# Designing a minibinder for a Pseudomonas DUF4145 domain-containing protein

The target was a DUF4145 domain-containing protein from Pseudomonas.

Target sequence: MPLVNDMQRLVERTIDHLGGLERFHKVINTELTDMTRRWELDVTNIGRILRSHLYVEYYLTEHIAKANPRLGDLSQARLTFAQKLSLLDTSHDRLRGLVSGLRQINAVRNRLAHRLEAMLTAEDVQIFLTHPLFSAMRIEGAKPSTPSVEPIDVLEKFAQFAAHLLANEFSEFAMAVGKAVDEDIAQRNS

Starting binder sequence: MTEAELFMDFLVEKLKNGTFTEYAEYVRSNEKLTEEEKKRMLDWANYFWPIPSDDRVERYRKSL

The two are predicted to dock like this:
């Protein structure tokens, strides 16, 4: 019996410190709701963004190494994504168009890595849609349907597109085709 | 359709001043291709479109 009175007094003191019964319920419900929401954040989309960034960075690193064979093993240099991007030779026609999109992938990843509640928005992915080849591939690839406008789908598609461009600039196949074209032009002009 | 045949058809159509949109329309409208062949050609082109580069395509066309 004394224990029940002590517990009742503790509850009443707690309610008083919170500003009354109505506010007591609001504070508790708000705190529980916020904690639950932060725990239940959609880790799938966060993981998709991080995967997209890692995927692009892998092929960016491979591209830079192939473009600069005298630099040796770049994996030990601990370059940031931004530093790797600054090493990209933008004199190439399609690589020039990628820089703003790759910078945006990095900015999105950095924002989400530091802010638990950051969300991907349509504005975050607008720069990707300005790339003419990406837009054409996105539209044609979805036919007879229309392409997804969900920001995460756009970002992932651009990451794959960018990785393919980076990989195919210096691939063995690309080098062979390029050399064959250059030789055929030279023979024609001779 | 062999990989060499895919490459030849792709290269010819790309060098004809084609954009990716024009190539996709060519493939879809080609009555000589099965639906499987059309899908394979578009998947192949989606991966390999950067090859050769636009600069090389332009130089090649100017050399004709």
């Amino acid at each position: 019996m004394p224990l029940v009175n002590d517990m009742q007094r503790l509850v009443e003191r707690t309610i008083d410190h919170l500003g009354g019964l109505e506010r007591f319920h609001k504070v508790i419900n708000t705190e529980l709701t916020d904690m639950t929401r932060r725990w239940e954040l959609d880790v799938t989309n966060i993981g998709r963004i991080l995967r997209s960034h890692l995927y692009v960075e892998y092929y960016l690193t491979e591209h830079i190494a192939k473009a600069n064979p005298r630099l040796g093993d770049l994996s030990q240099a601990r370059l940031t994504f931004a530093q790797k991007l600054s090493l990209l030779d933008t004199s190439h026609d399609r690589l020039r168009g990628l820089v703003s999109g790759l910078r945006q992938i990095n900015a999105v990843r950095n924002r989400l890595a530091h802010r638990l509640e950051a969300m991907l928005t349509a504005e975050d992915v607008q720069i990707f849609l300005t790339h003419p080849l990406f837009s054409a591939m996105r539209i044609e690839g979805a036919k007879p349907s229309t392409p997804s406008v969900e920001p995460i789908d756009v970002l992932e598609k651009f990451a794959q597109f960018a990785a393919h461009l980076l990989a195919n600039e210096f691939s063995e196949f690309a080098m062979a085709v390029g050399k064959a074209v250059d030789e055929d032009i030279a023979q024609r002009n001779s | 359709m062999t990989e060499a045949e895919l490459f030849m058809d792709f290269l010819v159509e790309k060098l004809k001043n084609g954009t990716f949109t024009e190539y996709a329309e060519y493939v879809r409208s080609n009555e000589k291709l099965t639906e499987e062949e059309k899908k394979r050609m578009l998947d192949w082109a989606n991966y390999f479109w950067p090859i050769p580069s636009d600069d090389r395509v332009e130089r090649y066309r100017k050399s004709l």

All structures and binding changes below were predicted and scored by computer, not measured.

## 1. D54N

The first variant applied D54N to the starting design, the initial template. In the binder's fourth helix, D54 had formed a salt bridge with target R94.

The variant was inferior by the score, and its position on the target was uncertain. Asparagine keeps aspartate's size but lacks its charge, so the lost attraction to arginine was the likely cause.

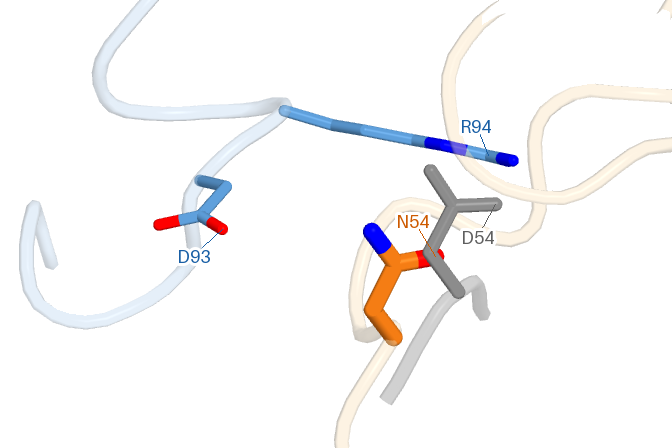
D54N beside target D93 and R94, with the old side chain gray, the new one orange and target residues blue. Each close-up shows one of several predicted models, with close polar atoms joined by dashes; the text counts only contacts that most of the models share.

## 2. F20L and Y47K

Binder F20, in the second helix, had rested against target L133, A136, M137 and E140. Y47, in the third, had touched target H164 and N168, with a backbone hydrogen bond to the latter.

This variant was expected to be a far weaker binder and could not be placed reliably. Leucine may have covered too little surface, or lysine's charge may have been unwelcome, but the two effects could not be separated.

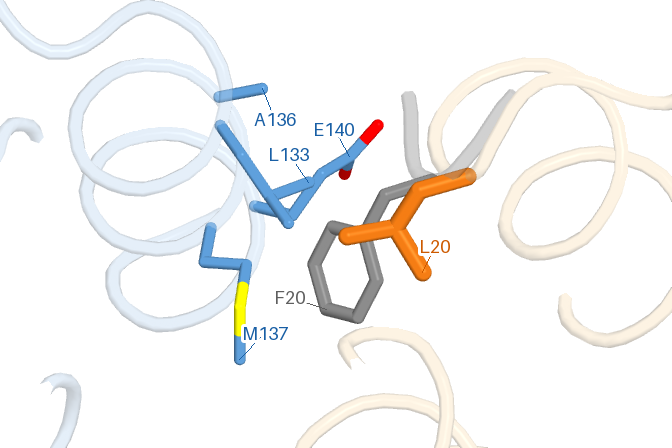
F20L with target L133, A136, M137 and E140.

## 3. F20Q

F20Q alone replaced the binder ring that lay across target L133, A136, M137 and E140.

By the score, the result was far inferior to the template. No dependable arrangement emerged. A flexible, polar amide probably made a poor substitute for a flat ring on this largely nonpolar patch.

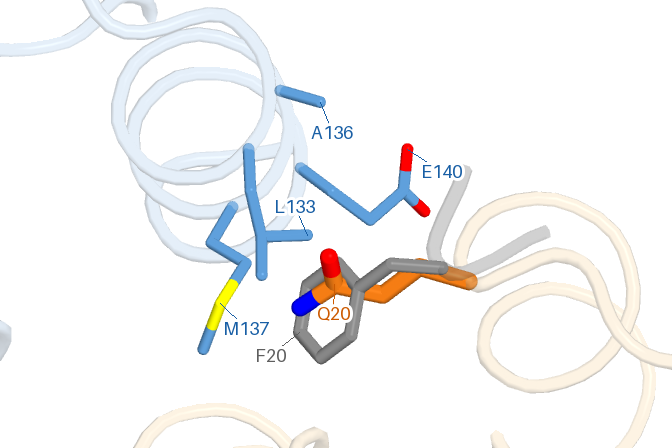
F20Q with target L133, A136, M137 and E140.

## 4. F20K

F20K put a positive charge at the same binder position, where phenylalanine had touched target E140 and its three nonpolar neighbors.

Much weaker binding was expected, and the docking was again uncertain. Lysine could in principle have paired with E140, but any such attraction apparently failed to make up for the ring.

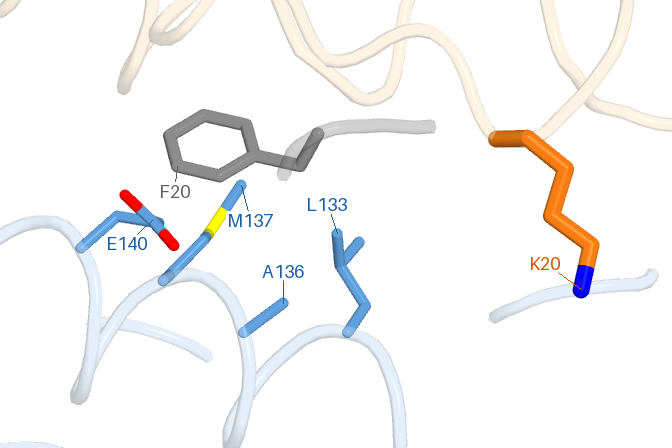
F20K overlaid on the template's pose, with target L133, A136, M137 and E140.

## 5. S53H and L64W

Binder S53, in the loop before the fourth helix, had made no consistent target contact. L64, the binder's last residue, had only grazed target R188.

The pair proved far inferior by the score and left no trustworthy model of the complex. Both edits added bulk, but the old contacts did not explain the loss or show which edit caused it.

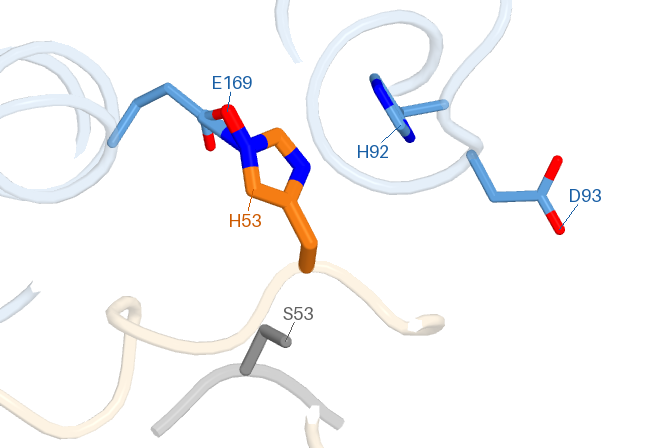
S53H near target H92, D93 and E169.

## 6. P50S

P50, in the binder loop between the third and fourth helices, had leaned on target L165.

The variant was expected to be a stronger binder and became the template. S50 kept the L165 contact and added a hydrogen bond to target N168. Elsewhere, binder T21 reached target E140, while F20 lost touch with A136. Unlike proline, serine can donate hydrogen bonds and leaves the backbone flexible, which plausibly let the loop engage N168 more fully.

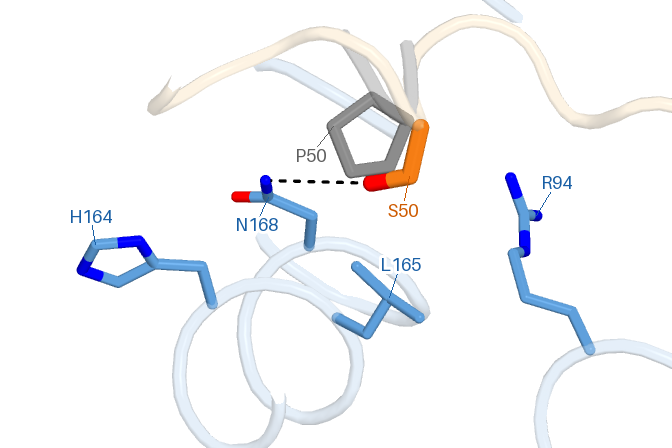
P50S among target R94, H164, L165 and N168.

## 7. F20Y

F20Y added a hydroxyl to the binder ring, which in the current template contacted target M137 and E140.

The two designs were about level by the score, so F20 stayed. Y20 also reached target L133 and A136, but binder T21 lost its contact with E140, R28 its packing against K143, and Y60 its hydrogen bond to D184. Set beside glutamine and lysine, tyrosine suggested that the aromatic ring was what mattered here.

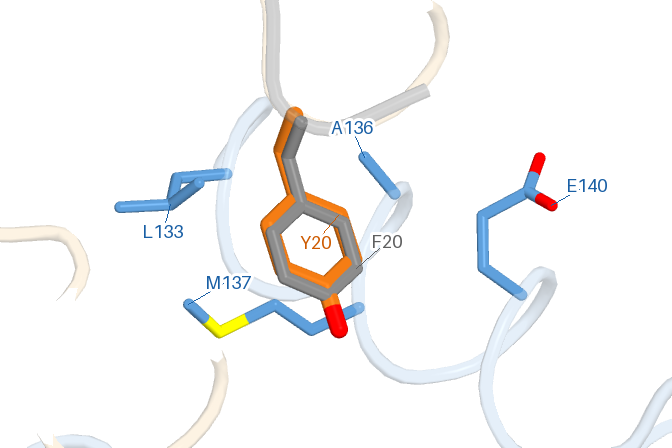
F20Y with target L133, A136, M137 and E140.

## 8. I51Q and S63V

Binder loop residue I51 had nestled among target N168, F173, A174 and V177. S63, in the fourth helix, had touched target I185 and hydrogen-bonded to R188.

A far weaker binder was expected, with no reliable placement on the target. Glutamine brought polarity to a mostly hydrophobic site, and valine removed a hydrogen-bonding hydroxyl. Either or both could have been responsible.

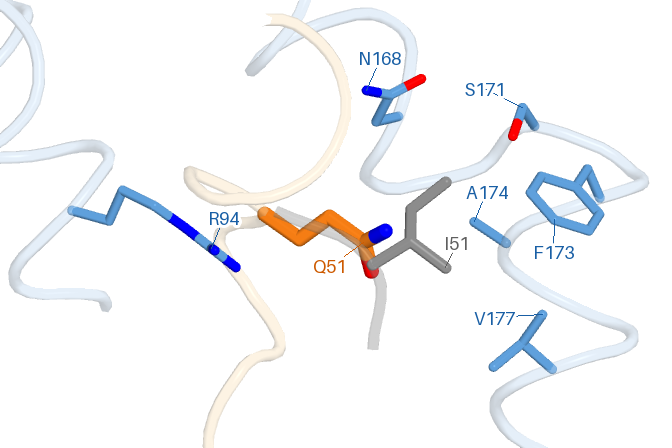
I51Q overlaid on the template's pose, with target R94, N168, S171, F173, A174 and V177.

## 9. I51L

I51L swapped in an isomer at the binder position that contacted target N168, F173, A174 and V177.

This variant was far inferior by the score, and its binding mode was unresolved. Leucine is similarly hydrophobic but branches one carbon farther from the backbone. The site therefore seemed to depend on isoleucine's particular shape.

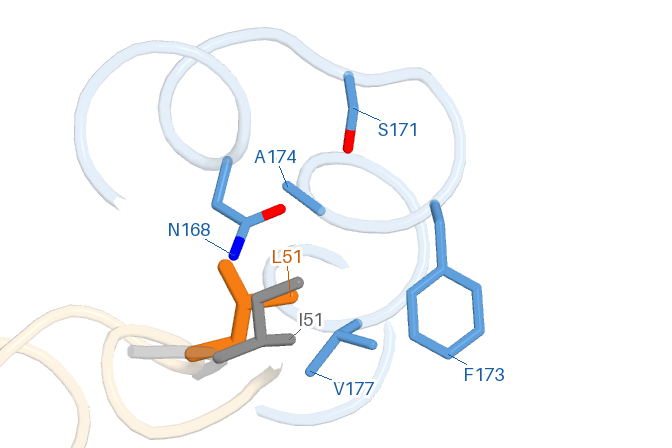
I51L with target N168, S171, F173, A174 and V177.

## 10. W44M

In the binder's third helix, W44 had lain against target F173.

The variant was expected to bind more weakly than the template. M44 made no lasting target contact. Binder S50 also lost its hydrogen bond to N168 and I51 its contact with F173, although F20 regained A136. The broad tryptophan ring had probably both covered F173 and helped position the neighboring loop.

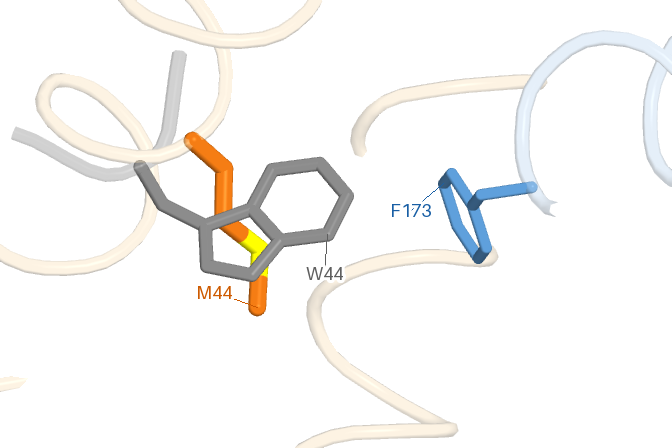
W44M beside target F173.

## 11. W49L

Binder W49, in the loop after the third helix, had covered target L133 and M137.

The score marked this variant as far inferior, and no convincing complex was predicted. Leucine is nonpolar but much smaller, and it presumably could not span the patch that W49 had shared with F20.

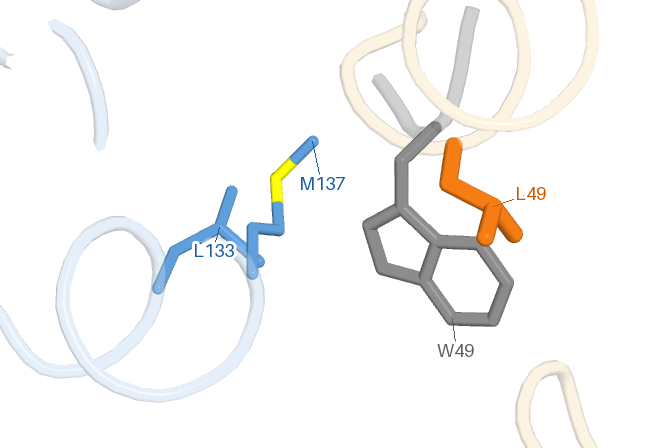
W49L with target L133 and M137.

## 12. Y47T

In the template's third helix, Y47 had touched target H164 and made a backbone hydrogen bond to N168.

Superior by the score, this variant became the template. T47 retained both interactions. A backbone bond needs no particular side chain, which probably explained why the ring was dispensable, but the unchanged contacts did not account for the gain.

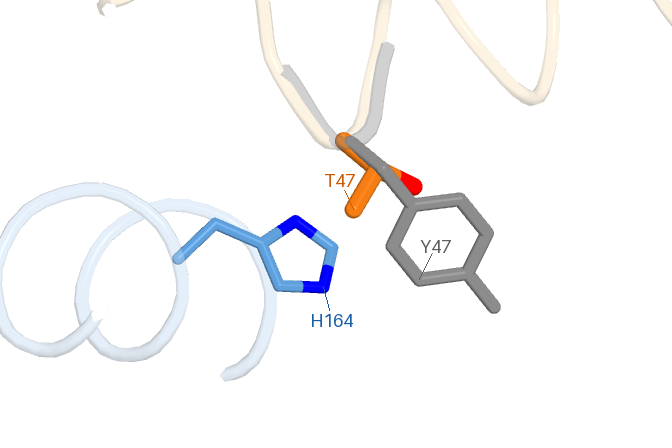
Y47T beside target H164.

## 13. M8L

M8, in the binder's first helix, had shown no persistent contact with the target.

Expected binding was essentially unchanged, and M8 was kept. L8 likewise stayed off the target, while packing against target R94 shifted from binder D54 to S50. Exchanging similar nonpolar residues away from the interface apparently mattered little.

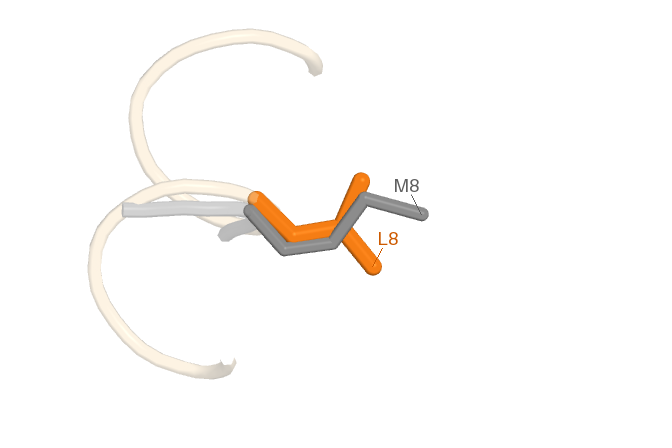
M8L, with no target residue near enough to be drawn.

## 14. L64Y

L64Y changed only the binder's terminal leucine, which had brushed target R188.

The variant was expected to be a much weaker binder, and its orientation was uncertain. So marginal a contact did not explain the drop. Together with the earlier L64W pair, however, it suggested that large aromatics were poorly tolerated here.

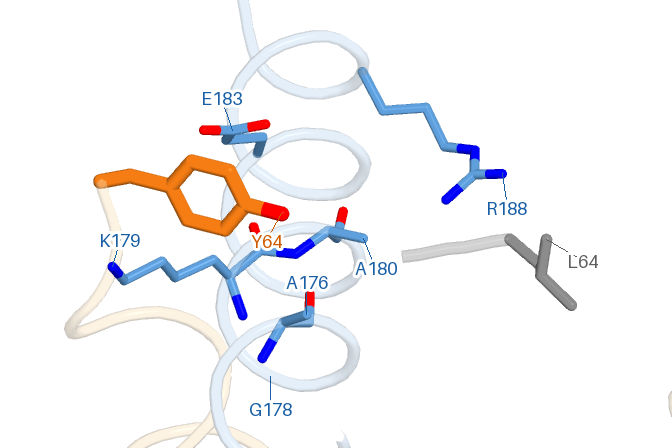
L64Y overlaid on the template's pose, with target A176, G178, K179, A180, E183 and R188.

## 15. L11I and N46S

Binder L11, in the first helix, had made no regular target contact. N46, in the third, had lightly touched target M137 and H164.

The pair was superior by the score and was carried forward. I11 just reached target V177, and S46 kept the faint contacts of N46. Binder D54 lost its packing against R94 but kept the salt bridge, and Y60 lost its hydrogen bond to R188. These changes did not explain the improvement, and neither edit could be credited alone.

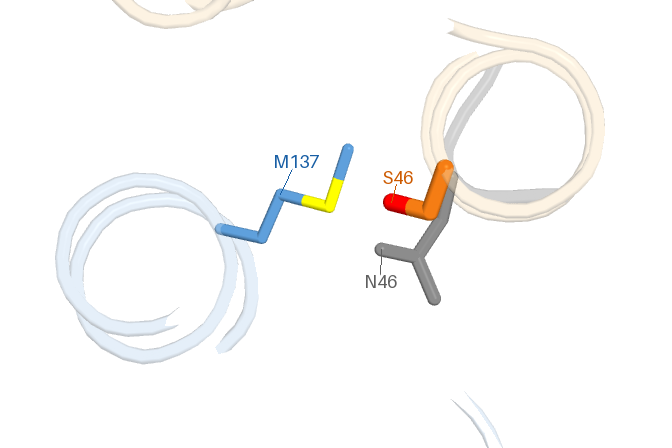
N46S near target M137.

## The final design and what the target wants

The best design carried L11I, N46S, Y47T and P50S. It was far superior to the start by the score, and its interface was predicted with confidence.

Final binder sequence: MTEAELFMDFIVEKLKNGTFTEYAEYVRSNEKLTEEEKKRMLDWASTFWSIPSDDRVERYRKSL

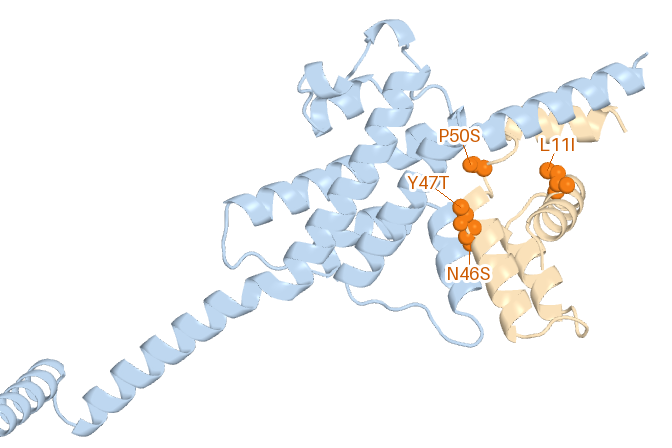
The final complex, with the target pale blue, the binder pale orange and side chains that differ from the start as orange spheres.

The predictions favored well-fitted cover for two hydrophobic patches. Around target M137, they favored phenylalanine or tyrosine at binder position 20 and tryptophan at 49. Around target F173 and V177, they favored tryptophan at 44 and isoleucine at 51, alongside the untested F7, F48 and P52.

Near target N168, small hydroxyl-bearing residues were preferred at binder positions 47 and 50, while target R94 favored a negative charge at 54. Salt bridges from binder R28 to target E140, and from R56 and R59 to D182, persisted but were never tested. Y60 and S63 completed the interface around target I185.

The predictions argued against replacing the rings at binder positions 20, 44 and 49 with smaller or flexible side chains, reshaping I51, neutralizing D54, or ending the chain with a bulky aromatic.